# Nanobody edits against an archaeal CBS domain-containing protein

The target is a CBS domain-containing protein from Archaea, and the sequence used here may represent one domain of it.

Target sequence: MEIVLEDKKVKDVMTVEVISVNISHPISKVISILSTRDVSGVVVVDNVGDVVGIISAMDIFKLFDGDKKVKLNYYAEDVMTPYTITIMPGADLYEAGRLMLENGIHRLVVTESPLRKRPIGIISSTDIIKEIKNLI

The site spans helical residues, including Lys62, Leu63 and Glu77 to Val79, the loop that continues through Met80 and Pro82, and a neighbouring surface around Ile23 and Val52. The binder is a 118-residue nanobody, numbered sequentially along its chain rather than by an antibody scheme.

Starting design: QVQLVETGGGLVQAGGSLRLSCATSGFTFRLNFVGWYRQAPGKERELVASILNPFNKEYADSVKGRFTISRDNAKNTISLEMNSLKPDDTAVYYCNIKSLLDLDDENWGQGTQVTVSS

Predicted complex (target, then binder):
């Protein structure tokens, strides 16, 4: 049995509600968002709204640095995983899965344009796996 | 105008330590990878260490555990602490700043010589 992923586009499975913070927002704001919103990550944008990174729970766990105290004197830009890799909404799920694998990441920020990197969605490895299950 | 000036190079015996410093002016560290590259005679320039933020650092395999990169935003300086130096670490060391937003927006220092003798 084989399945074909070319007919499923990133825009069809991505989370459209993108919650973002500015690079200078305190990490406490990001923690609040992750704890109270049903999102897998918070997108970090610069002052013109372009994606520069993402913060997930695993990024917050970087603050667990070994003395059992968690210092919160950080901004979003200090803790984020930087993003140089985005994906267009018209890309297929095979391409999205390959990008995640090749770069060792579990989420991609979907951007409206290669030149203007405004975030319009997030697609996760879980989103792709759910779609594969639906095709089998 | 961005300017990068390396200091701290010199001659050291194998097993010794050096601390390189890069003074920057006309520049802020926000959203920039800052780091150190080196080039030995007859070889290509290679990454030694890079830092974007406190939780995003990269080291060449050949220097892991021996070299530590840091930056001081208040002093506008980037440092490379080099311990357990080997003759193979002999090279010109260059400070580098590269924009996260535009990887072609890149600036280099003039370099400082590090020589490790047996």
């Amino acid at each position: 049995m084989e399945i074909v992923l070319e007919d499923k586009k990133v825009k069809d499975v991505m989370t459209v509600e993108v919650i973002s913070v500015n690079i200078s927002h305190p990490i406490s704001k990001v923690i609040s968002i992750l704890s109270t919103r049903d999102v897998s990550g918070v997108v970090v944008v610069d002052n013109v709204g372009d994606v520069v990174g993402i913060i997930s729970a695993m990024d917050i766990f970087k603050l667990f640095d070994g003395d059992k105290k968690v210092k919160l004197n950080y901004y979003a830009e200090d803790v984020m995983t930087p993003y140089t890799i985005t994906i267009m909404p018209g890309a297929d799920l095979y391409e999205a899965g390959r990008l995640m694998l090749e770069n060792g990441i579990h989420r991609l920020v979907v951007t409206e344009s290669p030149l203007r990197k405004r975030p319009i969605g997030i697609i996760s490895s879980t989103d792709i796996i759910k779609e594969i299950k639906n095709l089998i | 105008q961005v300017q990068l000036v390396e200091t701290g190079g010199g001659l050291v015996q194998a097993g010794g330590s050096l601390r390189l410093s890069c003074a920057t002016s006309g520049f802020t560290f926000r959203l920039n990878f800052v780091g150190w590259y080196r080039q030995a005679p007859g070889k290509e320039r290679e990454l030694v260490a890079s830092i974007l933020n406190p939780f995003n650092k990269e080291y060449a395999d050949s220097v892991k555990g021996r070299f530590t990169i840091s930056r001081d935003n208040a002093k506008n300086t980037i440092s490379l602490e080099m311990n357990s130096l080997k003759p193979d670490d002999t090279a010109v060391y260059y400070c580098n700043i590269k924009s996260l937003l535009d990887l072609d927006d890149e600036n280099w220092g003039q370099g400082t010589q590090v020589t490790v003798s047996s």

All structures and binding effects described here are computed, and none has been measured. Each mutant is made from the best design so far, called the baseline, and compared with it.

## CDR2 and the helical patch

When F55L is introduced, the predicted complex is far weaker. In the baseline, the binder's Phe55 in CDR2 rests against Lys62, Leu63, Tyr74 and Val79 of the target. The mutant cannot be placed on the target with confidence. Leucine is nonpolar but smaller and branched, which suggests that hydrophobicity alone is not enough for this patch.

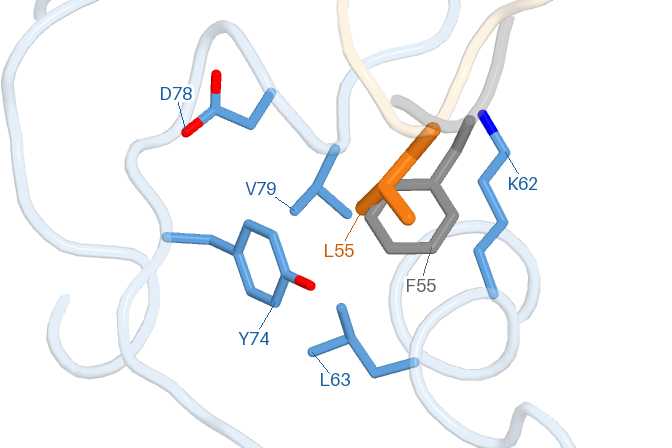
F55L is shown near target Lys62, Leu63, Tyr74 and Val79, with the old side chain in gray, the new one in orange and target residues in blue. The close-ups each come from a single predicted structure, whose polar contacts are dashed; the description keeps to bonds found in a majority of the models.

For F55H, the model expects binding to fall, though less steeply. The contacts of Phe55 again give way to an uncertain pose. Histidine keeps a flat ring, but a smaller and more polar one, which probably covers the target's Leu63 and Val79 less well.

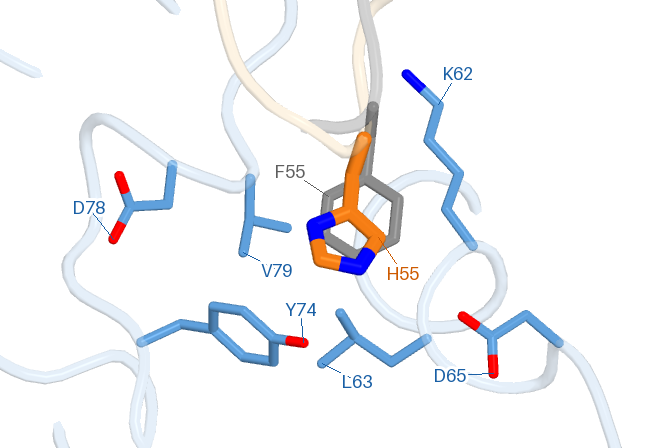
F55H is shown near target Lys62, Leu63, Tyr74 and Val79.

With N53L in place, the target is predicted to be engaged far worse than by the baseline. The binder's Asn53 lies against target Asp78 and hydrogen-bonds to the backbone of Glu77, Asp78 and Met80, whereas the mutant has no reliable pose. A leucine side chain cannot form hydrogen bonds, so it would likely leave these backbone groups covered but unpaired.

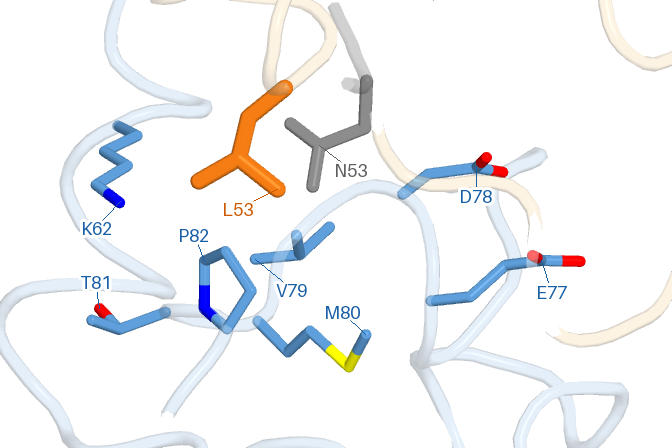
N53L is shown near target Glu77, Asp78, Met80 and Pro82.

## CDR3 and the tip of CDR2

Predicted affinity following L101K turns out far higher. The binder's Leu101 in CDR3 only grazes Asp46 and Val52 of the target. Lys101 forms salt bridges with Asp46 and Asp50 and lies against Asp50 and Val52. Lysine appears to suit this mixed surface because its hydrocarbon stem can rest on the valine while its charged tip reaches the acids. L101K is carried forward into a new baseline.

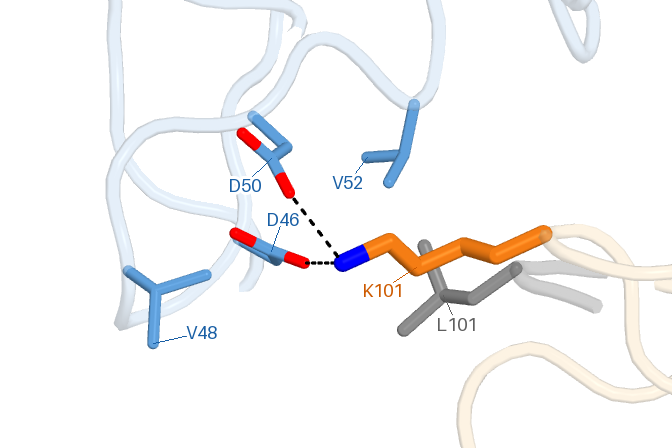
L101K is shown near target Asp46, Asp50 and Val52.

When F55R is introduced, the modelled complex is far weaker. Arg55 keeps contact with target Leu63, forms a salt bridge with Asp65 and hydrogen-bonds to Tyr74, but it gives up the packing that Phe55 had with Lys62, Tyr74 and Val79. Elsewhere, the binder's Arg30 gains a hydrogen bond to Ser24, and its Pro54 leaves Asp78. The new polar bonds apparently do not compensate. Together, the leucine, histidine and arginine mutants point to a need for a broad, nonpolar ring.

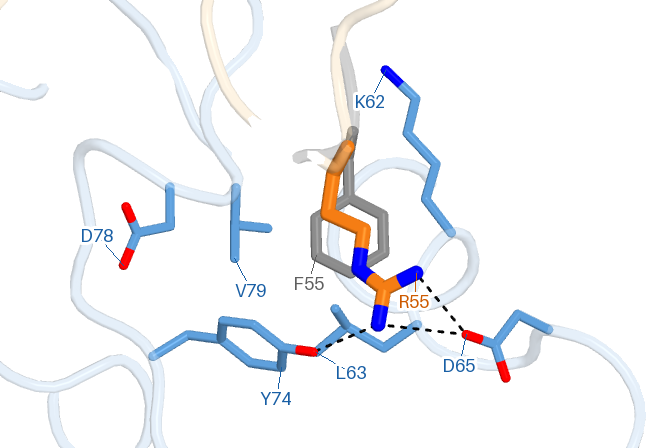
F55R is shown near target Leu63, Asp65, Tyr74 and Val79.

## The surface around Asp78 and Pro82

For F33K, the model expects binding to fall sharply. In the baseline, Phe33 of the binder's CDR1 sits against target Pro82, while Lys33 finds no lasting partner. The binder's Asn53 picks up a hydrogen bond to the Asp78 backbone, a contact that comes and goes among these models. Proline offers a nonpolar face and no countercharge, so a lysine probably has little to gain here.

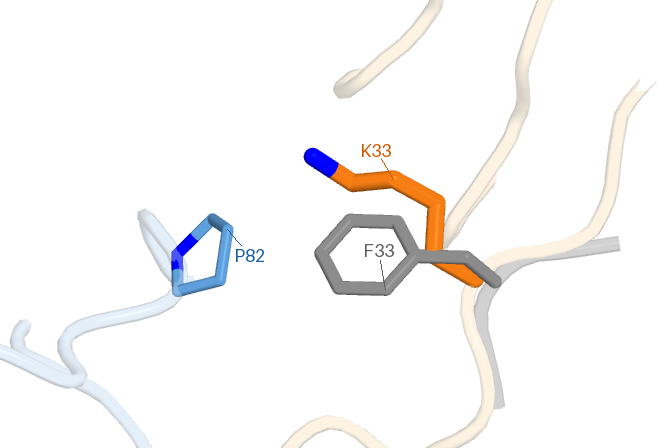
F33K is shown near target Pro82.

With F33S in place, the target is predicted to be engaged worse than by the baseline. Ser33 also loses the contact with Pro82, although the binder's Lys101 now lies against target Asp46. Serine is probably too small to stand in for the ring. The milder loss may reflect the absence of an unpaired charge.

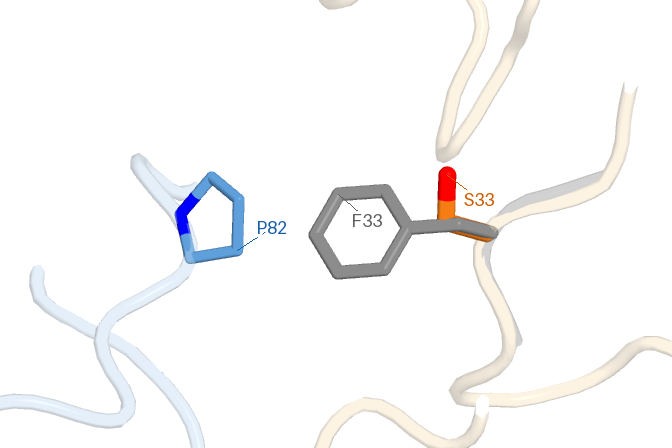
F33S is shown near target Pro82.

Predicted affinity following P54G turns out lower. The binder's Pro54 in CDR2 touches target Asp78, and Gly54 makes no steady contact. Hydrogen bonds to the target backbone also shift: Asn53 gains one to Asp78 and loses the one to Met80, which Asn56 takes up. Replacing a rigid proline with a flexible glycine plausibly loosens the turn that positions Asn53 and Phe55.

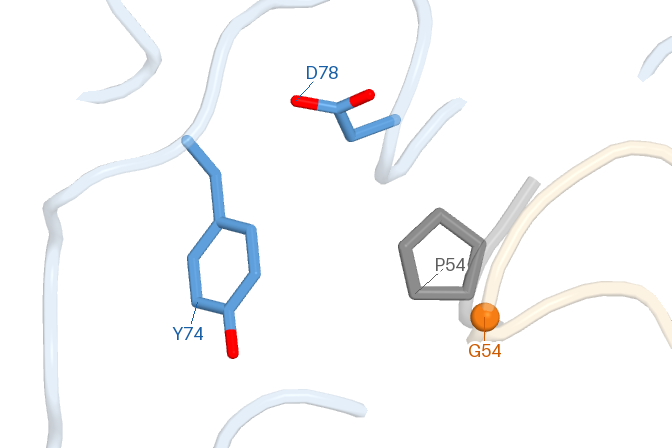
P54G is shown near target Tyr74 and Asp78.

When F33Y is introduced, the predicted complex is about as tight as before, and the baseline is kept. Tyr33 only brushes target Pro82, where Phe33 makes firmer contact. That contact alone therefore does not explain the results at this position. An aromatic ring seems to be what matters, perhaps partly because it supports the binder's own loops.

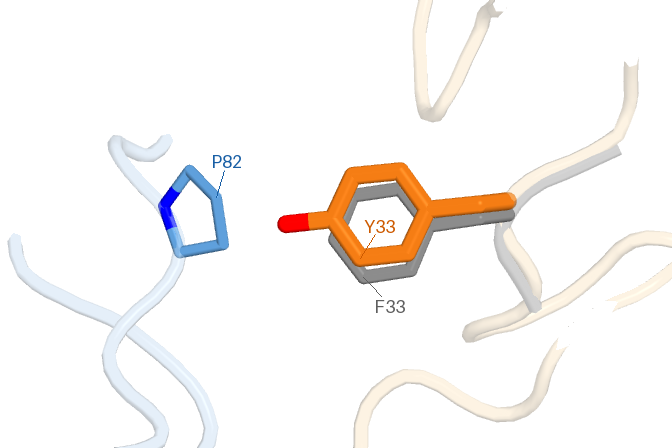
F33Y is shown near target Pro82.

For L52F combined with S99G, the model expects binding to fall. In CDR2, Leu52 touches target Pro82, and Phe52 reaches Met80 as well. Position 99 in CDR3 has no steady target contact as either serine or glycine. Asn53 gains the bond to the Asp78 backbone, but CDR1 loses packing, with Arg30 no longer resting on target Ile23 and Glu77, nor Leu31 on Val52. This mutant alone cannot show which edit is responsible.

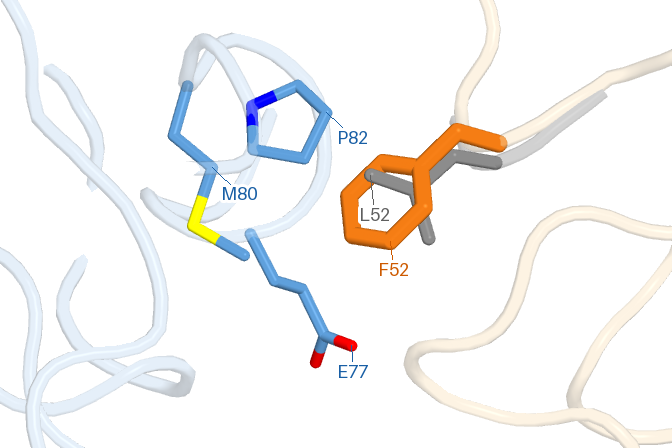
L52F is shown near target Glu77, Met80 and Pro82.

## CDR1 and the flanks of CDR2

With R30P and P54G in place, the target is predicted to be engaged far worse than by the baseline. The binder's Arg30 normally lies against target Ile23 and Glu77 and forms a salt bridge with the latter, while Pro54 touches Asp78. The mutant yields no dependable pose. Since P54G alone costs less, R30P probably adds to the loss by removing the charge and constraining the CDR1 backbone, although it is not tested separately.

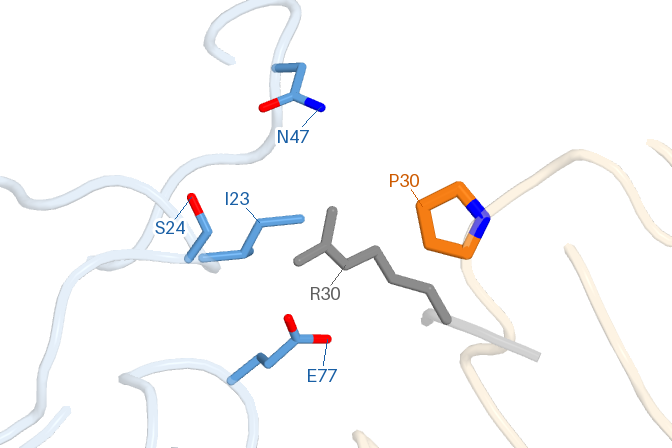
R30P is shown near target Ile23, Ser24 and Glu77, with the mutant laid onto the baseline's pose.

Predicted affinity following L52E turns out far lower. The binder's Leu52 rests on target Pro82, but the Glu52 mutant cannot be confidently positioned. A carboxylate is likely a poor match for this nonpolar spot, and it may also be repelled by the target's nearby Glu77.

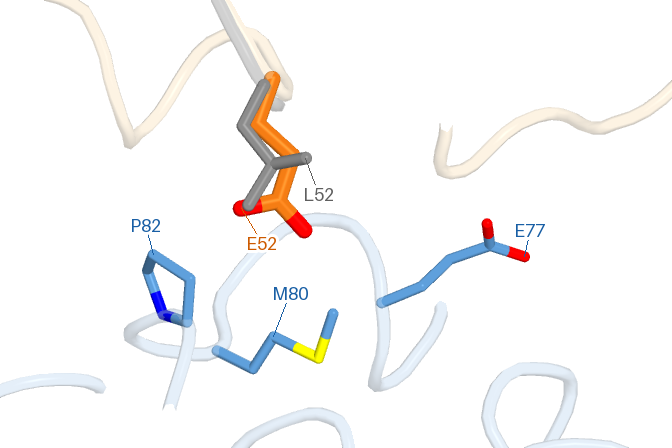
L52E is shown near target Glu77, Met80 and Pro82, with the mutant laid onto the baseline's pose.

When R30K and L31F are introduced together, the predicted complex is far weaker. In the baseline, Arg30 pairs with target Glu77, and both it and Leu31 touch Ile23, with Leu31 also reaching Val52. No trustworthy pose emerges for the mutant. Lysine keeps the charge but lacks arginine's broad, flat end, and phenylalanine may crowd the space that leucine fills. Either or both could account for the loss.

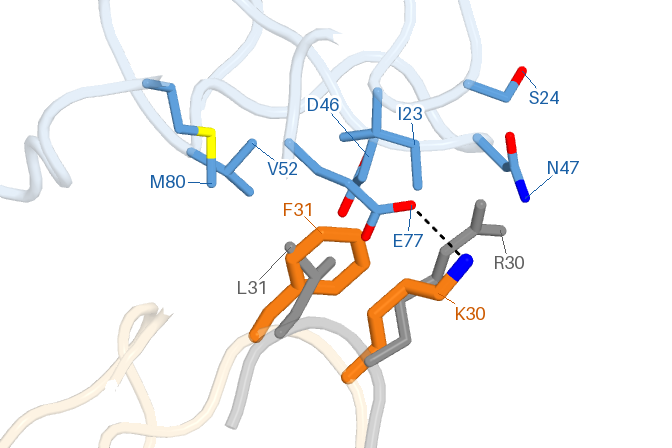
R30K and L31F are shown near target Ile23, Val52 and Glu77.

For L52F alone, the model expects binding to rise. Phe52 keeps the contact that leucine makes with target Pro82 and extends it to Met80, probably because the ring offers a wider nonpolar face. The binder's Arg30 gains a hydrogen bond to Ser24, and its Asn53 gains one to the Asp78 backbone. The earlier loss with L52F and S99G thus points to S99G, at least in that combination, perhaps through a more flexible CDR3. L52F joins L101K in the baseline.

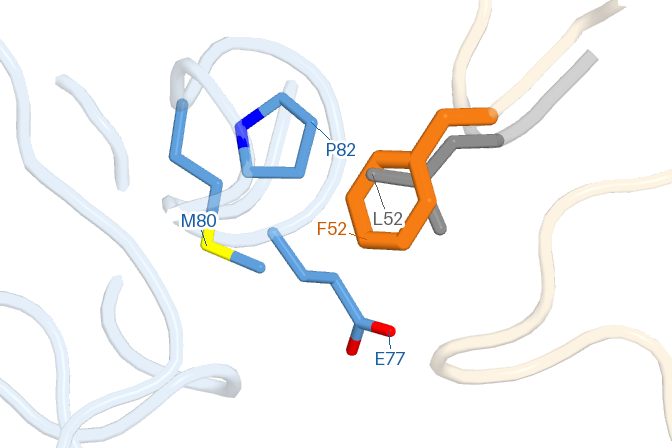
L52F is shown near target Glu77, Met80 and Pro82.

With N56F and L100V in place, the target is predicted to be engaged better than by the baseline. In CDR2, Asn56 touches target Pro82, and Phe56 covers Thr81 as well. In CDR3, Val100 keeps the contacts of Leu100 with Val52 and Pro82. The binder's Phe33 also reaches target Thr84, and Lys101 gains a backbone hydrogen bond to Lys117. The added ring may extend the nonpolar cover, and the shorter valine may let CDR3 settle closer, but their contributions cannot be separated. Both edits are kept.

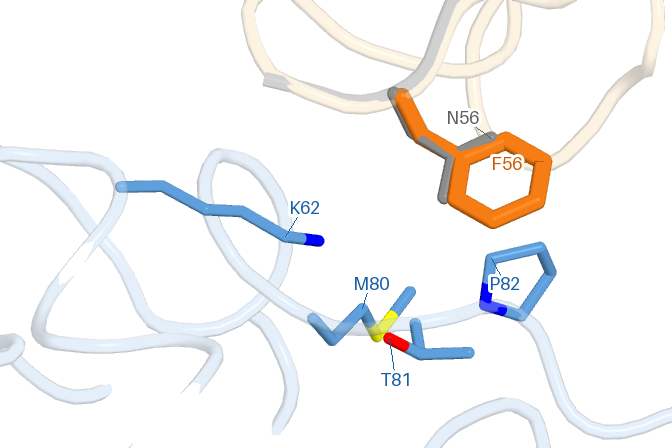
N56F is shown near target Met80, Thr81 and Pro82.

## The resulting complex

The best design overall carries L52F, N56F, L100V and L101K. It is predicted to bind far better than the starting design, and its interface is modelled with confidence.

Final design: QVQLVETGGGLVQAGGSLRLSCATSGFTFRLNFVGWYRQAPGKERELVASIFNPFFKEYADSVKGRFTISRDNAKNTISLEMNSLKPDDTAVYYCNIKSVKDLDDENWGQGTQVTVSS

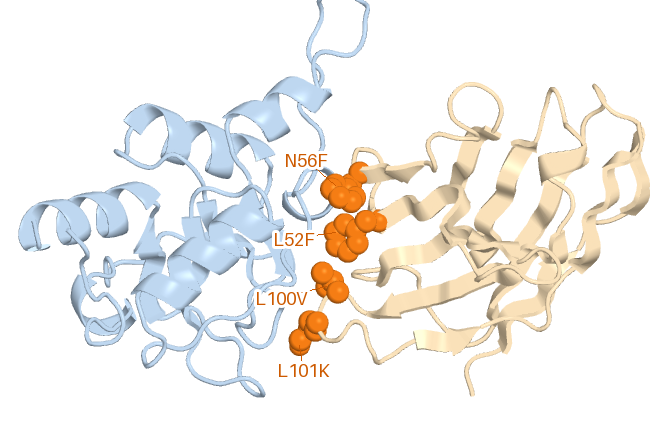
The whole final complex is shown with the target in pale blue, the binder in pale orange and the side chains that differ from the start as orange spheres.

## What the target wants from a binder

The predictions favor a nonpolar, largely aromatic cluster around target Pro82, formed by the binder's Phe33, Phe52, Phe56 and Val100. Tyrosine serves about equally well at position 33, and support for Phe56 and Val100 applies to the pair. On the helical patch, they favor phenylalanine at position 55, preceded by Asn53 to bond with the target backbone and Pro54, which probably holds the turn.

Positive charge is favored where it meets target acids, with Lys101 at Asp46 and Asp50, and Arg30 at Glu77. Beside Arg30, Leu31 covers target Ile23 and Val52, though these two binder residues are changed only in double mutants.

The predictions disfavor the charged replacements tried at positions 33, 52 and 55, smaller side chains at 33 and 55, leucine at 53, and glycine at 54 and probably 99. A new salt bridge appears to help where it replaces a marginal contact, but not where it displaces a well-packed ring.